The target here is a phage protein, possibly one domain of a longer chain, and the binder is a minibinder of 67 residues. Structures and outcomes alike were computed, not measured: a structure prediction model built each complex, and its confidence in the interface stood in for the effect of each mutation. Whether any of these designs binds in reality is unknown.

Target sequence: MKKLNINSTVQIPATKDVLTFLRSENTQFWHDYIQENKNNPDVVAFAKKRIEEYKDPEIKDGMITMQLWVAMNTFGPAMSLGVIPLFTNILINEKDLK

Starting design: SRVTIRNAEDAPDNGPPGTLVLRKNSASLYLPNGEVIVAESDDDDDDPELLLAAIFRAFGRFARRRR

The two are predicted to dock like this:
């Protein structure tokens, strides 16, 4: 039995599928924000700028680092039963396993 | 092979809130509100890749940002 605090960081493979998913999730958020505020031109302009300015997360040694709870919250909805997972492995710092 | 997800009414009270507990064929997430969500494999030879996906699927709806 091993215990891991979900605030601990993990490393996620920075594959094309993972990066494409992250970009799509970010842009969908701003598209939804535009729809919710479509009658406010300043909000729409701001959100469109955020879509244009999207940058991939920092990648080190082919991996993206984030907190475990963030990873579960971000990727969990995309890991439906019967669908090929976005990734099949993560790296955990052994010092964080107790 | 199947992975089962359930609330564990009688799960051991031995995990701090915000902790993922990993075992050979199961994982338990101890939520801040005292609930425990359990992902279990019902086959000892289950593919560990499927268990990882089930963990993320089950726990993504319940995991919350911690301060």
């Amino acid at each position: 039995m091993k215990k891991l605090n979900i605030n601990s960081t993990v490393q996620i493979p920075a594959t094309k599928d993972v990066l494409t998913f992250l970009r799509s999730e970010n842009t969908q958020f701003w598209h939804d924000y535009i729809q919710e505020n479509k009658n406010n031109p300043d909000v729409v302009a701001f959100a469109k700028k955020r879509i244009e300015e999207y940058k991939d997360p920092e990648i080190k040694d082919g991996m993206i680092t984030m907190q475990l709870w963030v990873a579960m919250n971000t990727f969990g909805p995309a890991m439906s039963l019967g669908v090929i997972p976005l990734f099949t492995n993560i790296l955990i710092n052994e010092k964080d396993l107790k | 092979s199947r992975v089962t997800i359930r609330n564990a009414e009688d799960a051991p009270d031995n995990g701090p809130p915000g902790t993922l507990v990993l075992r050979k064929n199961s994982a338990s997430l101890y939520l801040p509100n005292g609930e425990v969500i359990v992902a279990e494999s019902d086959d000892d030879d289950d593919d560990p890749e499927l268990l990882l996906a089930a963990i993320f699927r089950a726990f993504g709806r319940f995991a919350r940002r911690r301060r």

In its modelled pose, the starting design used two surfaces. The first was a β-strand, binder residues 18 to 22, lying alongside the strand at the target's N-terminus. Binder Gly18, Leu20 and Leu22 paired backbone to backbone with target Ile6, Leu4 and Lys2, while the Leu20 side chain rested on target Leu68. The second was the binder's long helix, which begins around residue 50. Its Phe56 sat among target Leu68, Ala71, Met72, Met79, Phe87 and Ile90, with Leu52, Ala53, Arg57 and Phe59 making contacts around it. Most of this second surface was greasy, with a few polar groups at its margins.

Each round below changed the best design so far, called the reference.

**Round 1: N14E and R65V**

Asn14 sat in the loop before the pairing strand, where its backbone hydrogen-bonded to target Lys3. Arg65, near the end of the helix, had no steady contact with the target. N14E swapped a neutral side chain for an acidic one, and R65V swapped a charged one for a small greasy one.

What the pair produced, where the target is concerned, was predicted to be essentially unaltered binding, so the reference stayed as it was. Glu14 kept the backbone hydrogen bond and added a salt bridge with Lys3, a natural match of opposite charges. Val65 only grazed target Ile6. The contacts don't show why the extra salt bridge brought no predicted benefit.

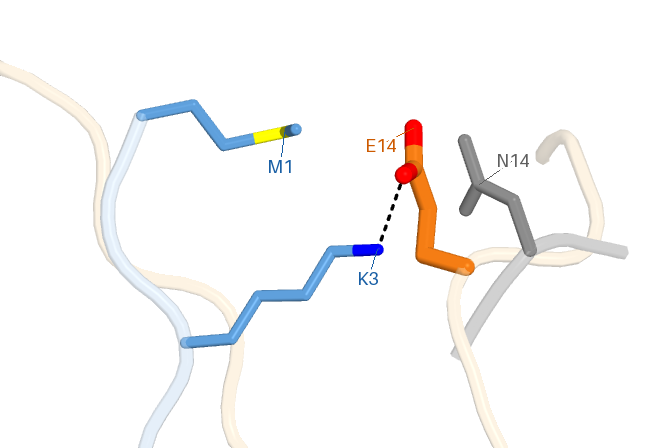
Close-up of N14E beside target Met1 and Lys3, with the old side chain in gray, the new one in orange and the target's residues in blue. Each close-up shows one of several predicted models, with close polar atoms joined by dashes; a bond that most other predictions lack is treated as absent in the text.

**Round 2: L22I, F56L and R65L**

Leu22 paired through its backbone with target Lys2 at the end of the binder's strand. Phe56 filled the greasy pocket described above, and Arg65 again touched nothing steadily. All three mutations put in aliphatic side chains.

The three were evaluated together for their effect on binding to the target, and the predicted call was unfavorable. The reference was kept. The model gave no trustworthy placement for this variant, so its contacts can't be compared. One plausible inference is that Leu56, smaller than Phe and without an aromatic ring, filled the pocket less well, but the round doesn't separate the three changes.

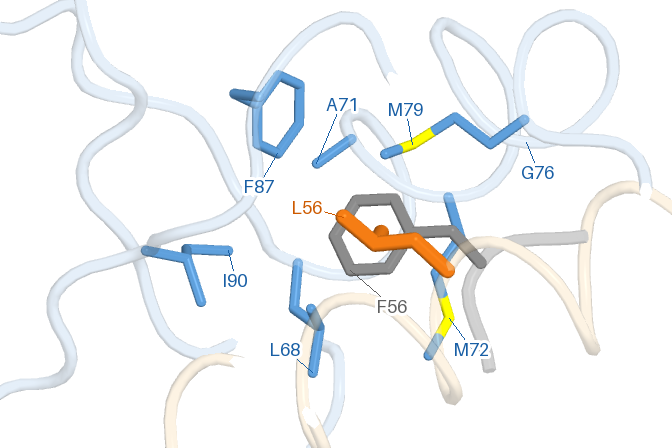
Close-up of F56L, with target Leu68, Ala71, Met72, Met79, Phe87 and Ile90 among the residues drawn.

**Round 3: A53P and R61D**

Ala53, near the start of the helix, lay against target Met79 and Pro85. Arg61, further along, had no steady contact with the target. A53P brought in a bulkier, more rigid residue, and R61D reversed a charge.

The outcome of the two together was a predicted gain in binding to the target, and both were carried into a new reference. Pro53 kept its neighbors and also reached target Thr88, while Asp61 still touched nothing steadily. Elsewhere, binder Leu29 came to rest on target Met72. The larger surface of Pro53 may have helped, though A53P was not tested apart from R61D.

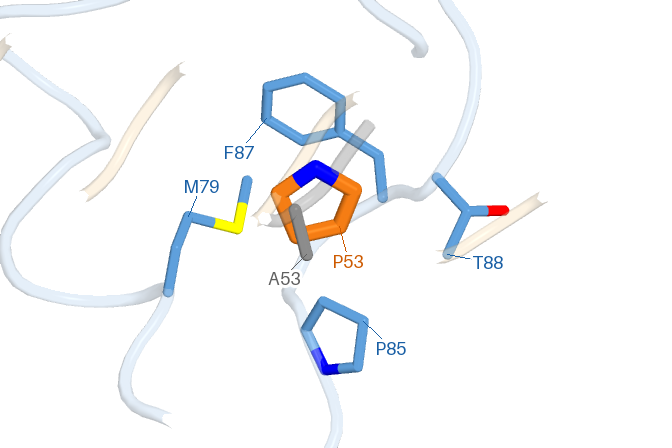
Close-up of A53P, with target Met79, Pro85, Phe87 and Thr88.

**Round 4: P53A, F56I and F59L**

P53A restored the starting residue at a position now touching Met79, Pro85 and Thr88. Phe56 was nestled among target Leu68, Ala71, Met72, Phe75, Met79 and Phe87. Phe59, one turn further along the helix, lay on Met72 and Asn73. F56I and F59L removed both aromatic rings.

What this combination produced, where the target is concerned, was predicted to be much weaker binding, and the reference stood. Again the model offered no pose firm enough to read contacts from. Losing two aromatic side chains from a greasy surface is a reasonable suspect, but P53A came along with them.

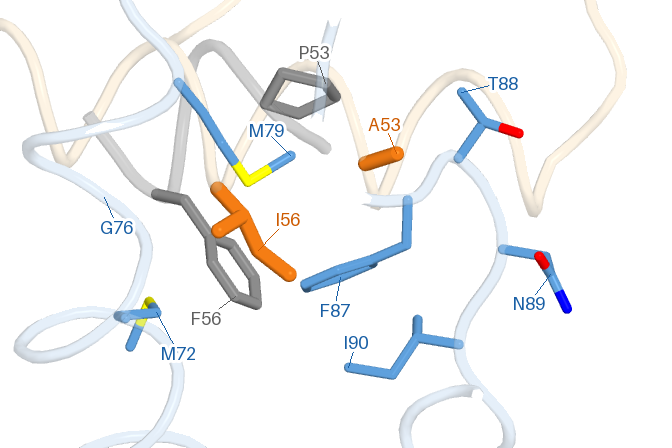
Close-up of F56I and P53A, with target Met72, Met79, Phe87, Thr88 and Ile90 among the residues drawn.

**Round 5: R57Q and F59Y**

Arg57 lay along target Met79 and Ser80, at the edge of the greasy patch. Phe59 still covered Met72 and Asn73. R57Q removed a charge but kept a polar side chain, and F59Y added a hydroxyl to the ring.

The pair was evaluated for its effect on binding to the target, and the predicted call was neutral. The reference did not change. Gln57 and Tyr59 kept the contacts of the residues they replaced, although Pro53 lost its hold on Thr88 and Phe56 its contact with Phe75. The likely reason is that both swaps were conservative: polar for polar, aromatic for aromatic.

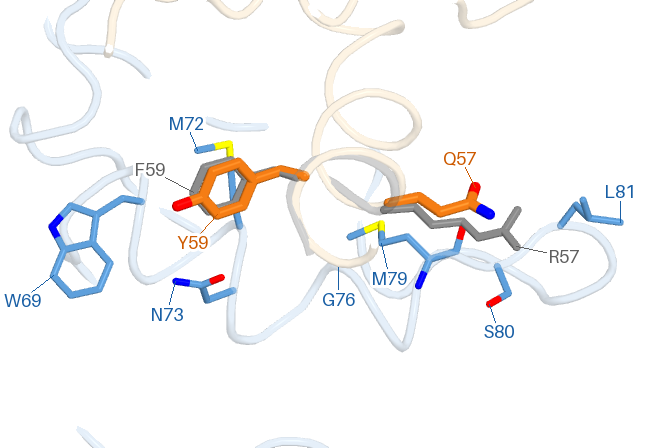
Close-up of R57Q and F59Y, with target Met72, Asn73, Met79 and Ser80 among the residues drawn.

**Round 6: T19V, F59W and R64T**

Thr19, on the pairing strand, touched target Lys3. Phe59 sat on Met72 and Asn73. The side chain of Arg64 hydrogen-bonded to the backbone of Asn73 and lay against Pro77. The mutations made position 19 greasier, enlarged the ring at 59 and shortened the side chain at 64.

The outcome of the three was no real change in predicted binding to the target, and the reference remained in place. Val19 still met Lys3. Trp59 kept its neighbors, reached Ile6 and formed a hydrogen bond with Asn73, while Thr64 lost all steady contact. The new contacts at 59 may have offset those lost at 64.

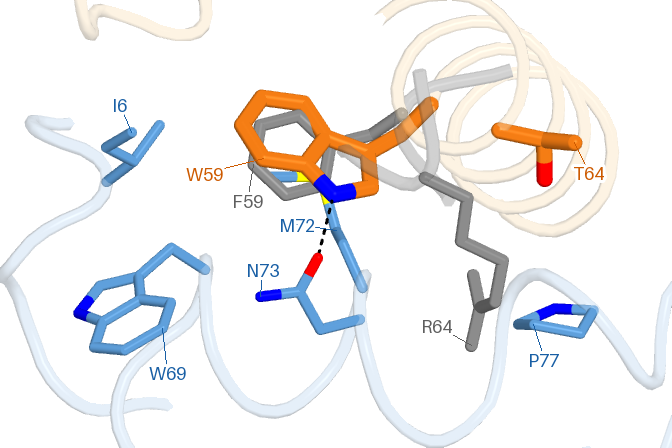
Close-up of F59W and R64T, with target Ile6, Trp69, Met72, Asn73 and Pro77.

**Round 7: R57E and A63M**

Arg57 was again in contact with target Met79 and Ser80. Ala63, late in the helix, only brushed Asn73. R57E reversed the charge, and A63M put a long, flexible, greasy side chain in place of a methyl group.

What the two produced, where the target is concerned, was predicted to be tighter binding, and both were carried forward. Glu57 kept the same neighbors as Arg57. Met63 now lay firmly against Asn73, and binder Phe59 gained a contact with Trp69. The longer reach of Met63 is a plausible contributor, but the round can't apportion credit.

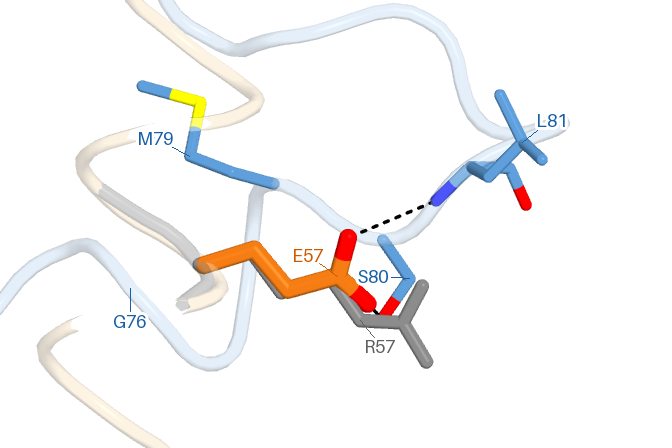
Close-up of R57E, with target Gly76, Met79, Ser80 and Leu81.

**Round 8: R23E and L52R**

Arg23, in the loop after the pairing strand, touched target Met1. Leu52, in the first turn of the helix, covered Phe87, Asn89 and Ile90. R23E reversed a charge, and L52R put a charge where a greasy side chain had been.

The two were evaluated for their effect on binding to the target, and the predicted call was strongly unfavorable. The reference held. Glu23 still touched Met1, but Arg52 kept only Ile90. A charged group is usually a poor replacement for leucine against greasy neighbors, which makes L52R the likelier culprit, though not a proven one.

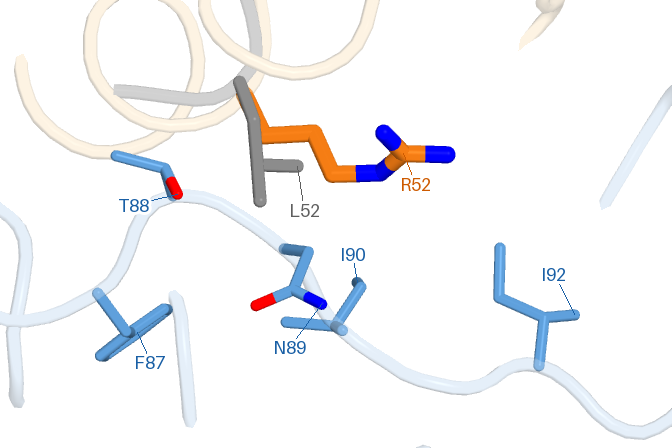
Close-up of L52R, with target Phe87, Thr88, Asn89, Ile90 and Ile92.

**Round 9: I5V and G60A**

Ile5, on the binder's first strand, had no steady contact with the target. Gly60, on the face of the helix near target Met72, scarcely met it. I5V trimmed a greasy side chain, and G60A added a single methyl group.

The outcome of the pair was a predicted gain in binding to the target, and both joined the reference. Val5 stayed clear of the target, while Ala60 now sat against Gly76 and Pro77. Thr19 loosened its contact with Lys3. The small greasy contact at 60 may have helped, but an indirect effect of I5V can't be excluded.

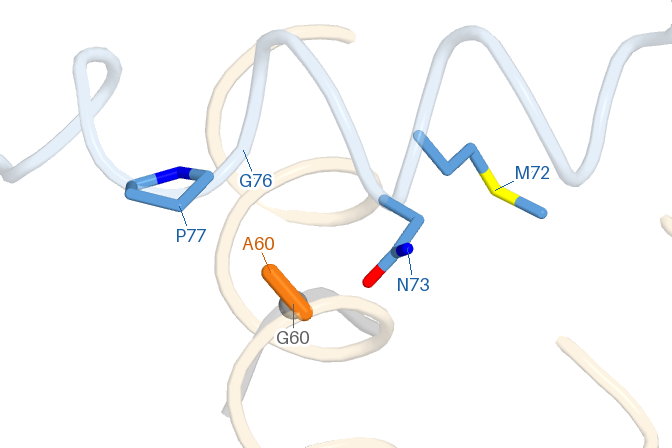
Close-up of G60A, with target Met72, Asn73, Gly76 and Pro77.

**Round 10: R23A, L29I and F56I**

Arg23 touched Met1, and Leu29, on the binder's third strand, touched Met72. Phe56 remained surrounded by Leu68, Ala71, Met72, Phe75, Met79 and Phe87. R23A cut a long side chain to a stub, L29I kept the size but moved the branch, and F56I removed the ring.

What the three produced, where the target is concerned, was predicted to be far weaker binding, so the reference was unchanged. Ile56 held on to Met72, Met79 and Phe87 but lost Leu68, Ala71 and Phe75. Ala23 lost Met1, Ile29 kept Met72, and several contacts further along the helix, at 59, 60 and 63, fell away. The smaller side chain at 56 probably left part of the pocket unfilled.

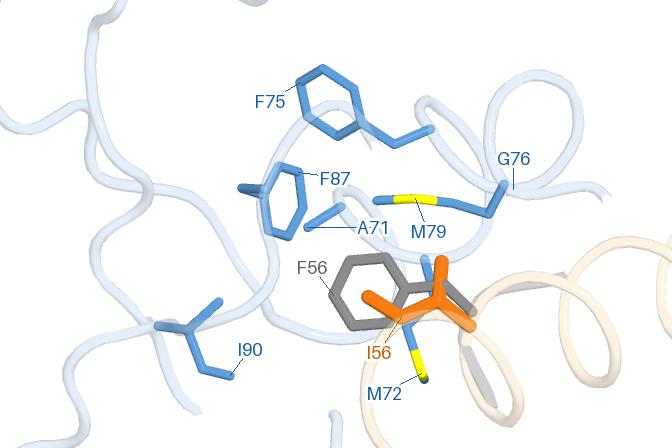
Close-up of F56I, with target Ala71, Met72, Phe75, Met79 and Phe87 among the residues drawn.

**Round 11: T19Y and A60N**

Thr19 hovered near target Lys3, Leu4 and Ile6 without a firm contact, and Ala60 sat against Gly76 and Pro77. T19Y introduced a large aromatic side chain, and A60N a polar one.

The pair was evaluated for its effect on binding to the target, and the predicted call was heavily unfavorable. The reference was retained. Tyr19 rested on Asn5, while Asn60 kept its two neighbors and its side chain gained a hydrogen bond to the backbone of Asn73. The contacts don't explain so large a drop. Extra bulk at one or both sites is possible, but only a guess.

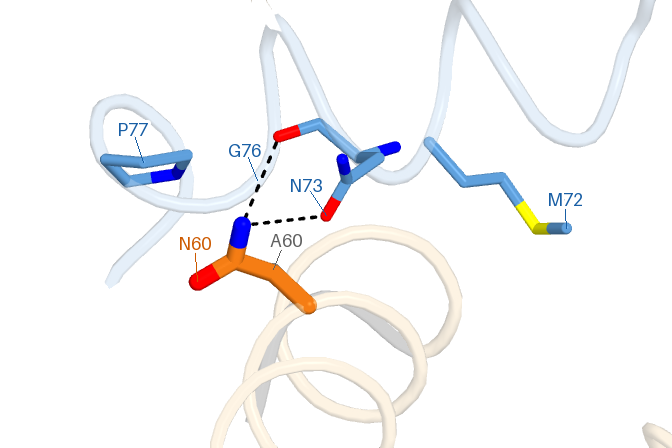
Close-up of A60N, with target Met72, Asn73, Gly76 and Pro77.

**Round 12: N14P, L20N and L22K**

Asn14 now only skimmed Lys3. Leu20 paired with target Leu4 through its backbone and covered Leu68 with its side chain, and Leu22 paired with Lys2. The mutations put a proline in the loop, and a polar and a charged residue on the strand.

The outcome of the three was a large predicted loss of binding to the target, and the reference stayed put. No reliable pose emerged, so the new contacts are unknown. Swapping greasy Leu20 for polar Asn against Leu68 is one likely problem, and Lys22 would also place a positive charge near target Lys2.

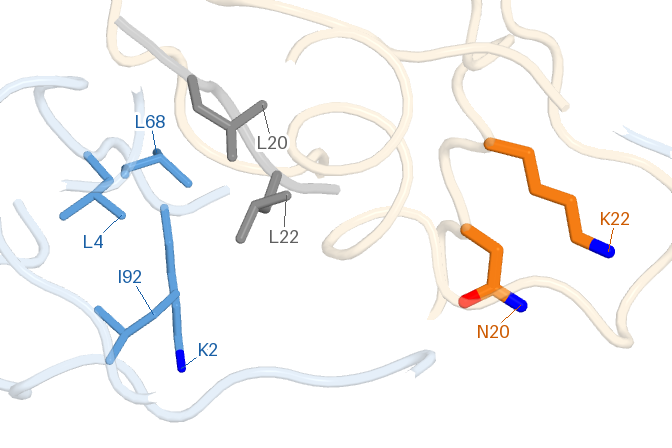
Close-up of L20N and L22K, with the variant laid onto the earlier design's pose, beside target Lys2, Leu4, Leu68 and Ile92.

**Round 13: G18H and M63Y**

Gly18 paired through its backbone with target Ile6, and Met63 lay on Asn73. G18H gave a bare position a sizeable ring, and M63Y exchanged a flexible side chain for a rigid aromatic one.

What the two produced, where the target is concerned, was predicted to be much weaker binding. The reference was not replaced. Yet His18 kept the backbone pairing and added a side-chain contact with Ile6, Tyr63 stayed on Asn73, and Thr19 regained Lys3. Nothing in these contacts accounts for the loss.

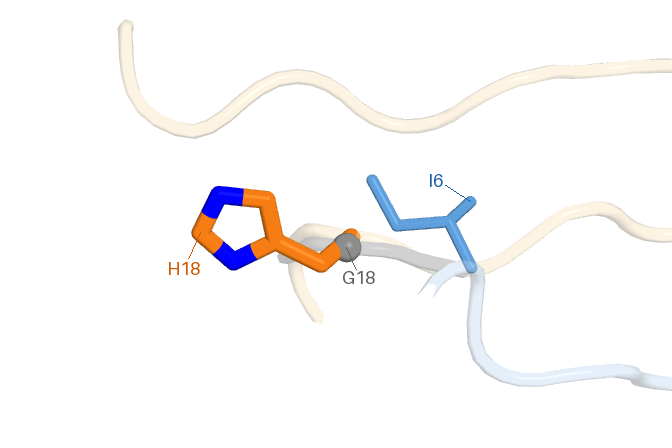
Close-up of G18H beside target Ile6.

**Round 14: L22Q, P53V and M63R**

Leu22 paired with Lys2, Pro53 touched Met79, Pro85 and Thr88, and Met63 lay on Asn73. L22Q and M63R brought in polar side chains, while P53V kept a greasy one of another shape.

The three were evaluated for their effect on binding to the target, and the predicted call was unfavorable. The reference carried on unchanged. Gln22 kept its pairing and Arg63 its contact with Asn73. Val53 gave up Thr88 but met Ser80 and Leu81, and binder Val3, Leu50 and Ala54 also moved onto Leu81. Glu57 lost Met79. The helix's surroundings had evidently shifted, but the contacts don't say why that should cost binding.

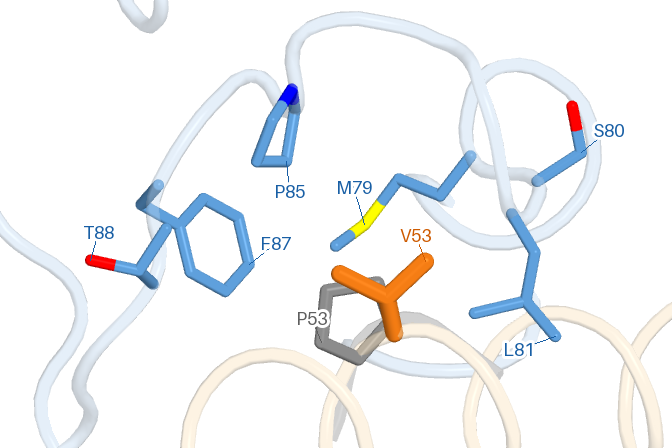
Close-up of P53V, with target Met79, Ser80, Leu81, Pro85 and Thr88 among the residues drawn.

**Round 15: G15A, L29M and E57R**

Gly15, in the loop before the pairing strand, had no steady contact with the target. Leu29 touched Met72. Glu57 touched Met79 and Ser80, with a hydrogen bond to Ser80. G15A added a methyl group, L29M a longer, more flexible side chain, and E57R brought back the arginine of the starting design.

The outcome of the three was a predicted gain in binding to the target, and all were carried into the reference. Met29 kept Met72 and added Ile6. Arg57 kept Met79 and the hydrogen bond with Ser80, and its side chain formed another to the backbone of Pro77. Ala15 came close to Lys3, which Thr19 touched again. The longer side chains at 29 and 57 plausibly helped, but their shares can't be separated.

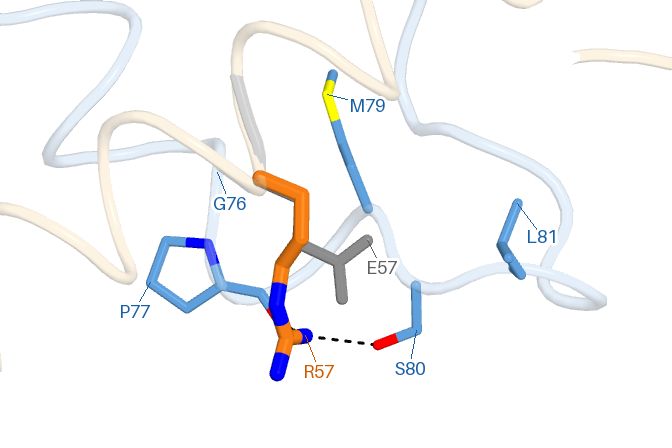
Close-up of E57R, with target Pro77, Met79 and Ser80 among the residues drawn.

**Round 16: L20M and A60G**

Leu20 paired with Leu4 and covered Leu68, and Ala60 sat against Gly76 and Pro77. L20M kept a greasy side chain but made it more flexible, and A60G took away the methyl group gained in round 9.

What the pair produced, where the target is concerned, was predicted to be far weaker binding, so the reference from round 15 stood. Met20 kept its contacts and added Met72, whereas Gly60 fell back to grazing Met72. Leu52 and Phe56 picked up neighbors, while Val21 lost Lys3 and Leu50 lost Pro85. The missing methyl at 60 is a reasonable suspect, in keeping with round 9, but L20M may share the blame.

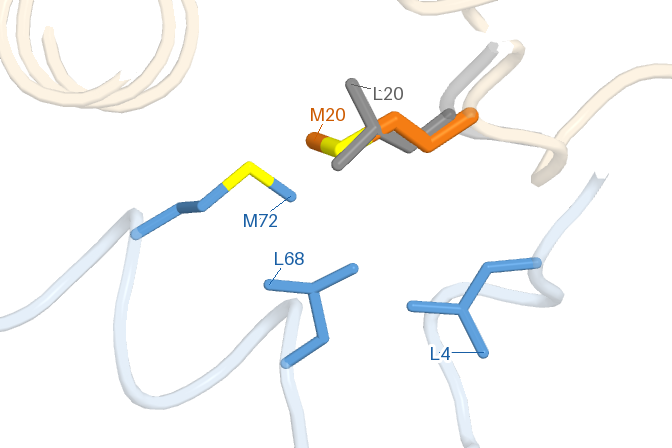
Close-up of L20M, with target Leu4, Leu68 and Met72.

**The design that came out ahead**

The best design overall was the one from round 15, predicted to bind far better than the start. It differs from the start by I5V, G15A, L29M, A53P, G60A, R61D and A63M; position 57 ended as the arginine it began with.

Final design: SRVTVRNAEDAPDNAPPGTLVLRKNSASMYLPNGEVIVAESDDDDDDPELLLPAIFRAFADFMRRRR

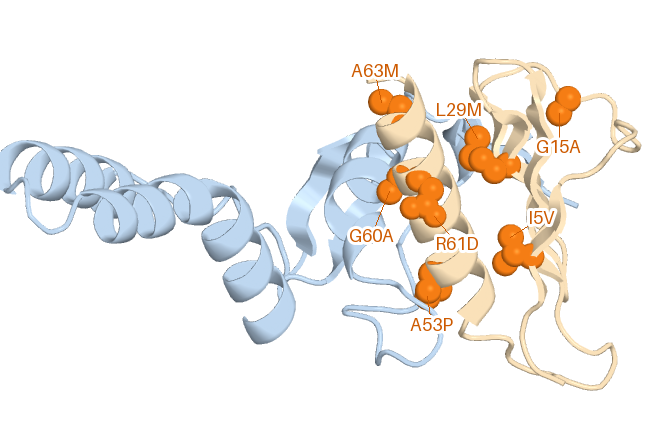
The whole final complex, with the target in pale blue, the binder in pale orange and the side chains that differ from the start as orange spheres.

**What this target wants from a binder**

The predictions favor a binder that pairs a strand with target residues Lys2 to Ile6 and lays a greasy helix across the surface from Leu68 to Ile90. Most mutations arrived in company, so these lessons are leanings, not proofs.

Position 56 carries the center of the helix and seems to need Phe: every round that put Leu or Ile there was predicted to lose binding. Position 59 accepted Phe, Tyr or Trp, so an aromatic ring looks sufficient, while Leu appeared only in a badly losing combination. Leucine suits position 52, facing Phe87 and Ile90, and a charge there is best avoided. Proline at 53 arrived with a gain, and both rounds that replaced it lost.

Position 60 favors a small methyl group. Alanine came with a gain, while Gly and Asn each came with a large loss. Methionine is favored at 63 and 29, where it reaches Asn73 and Ile6 with Met72, respectively. Position 57 needs a polar side chain more than a particular charge, since Arg, Glu and Gln all kept contact with Met79 and none came with a predicted loss.

On the strand, the predictions favor keeping Gly18, Leu20 and Leu22, as every round that altered them lost. Thr19 tolerated Val, but Tyr came with a large loss. The broader caution is that added contacts, even a new hydrogen bond or salt bridge, did not reliably bring a predicted gain. Preserving the greasy core and the strand pairing looks like the safer starting point.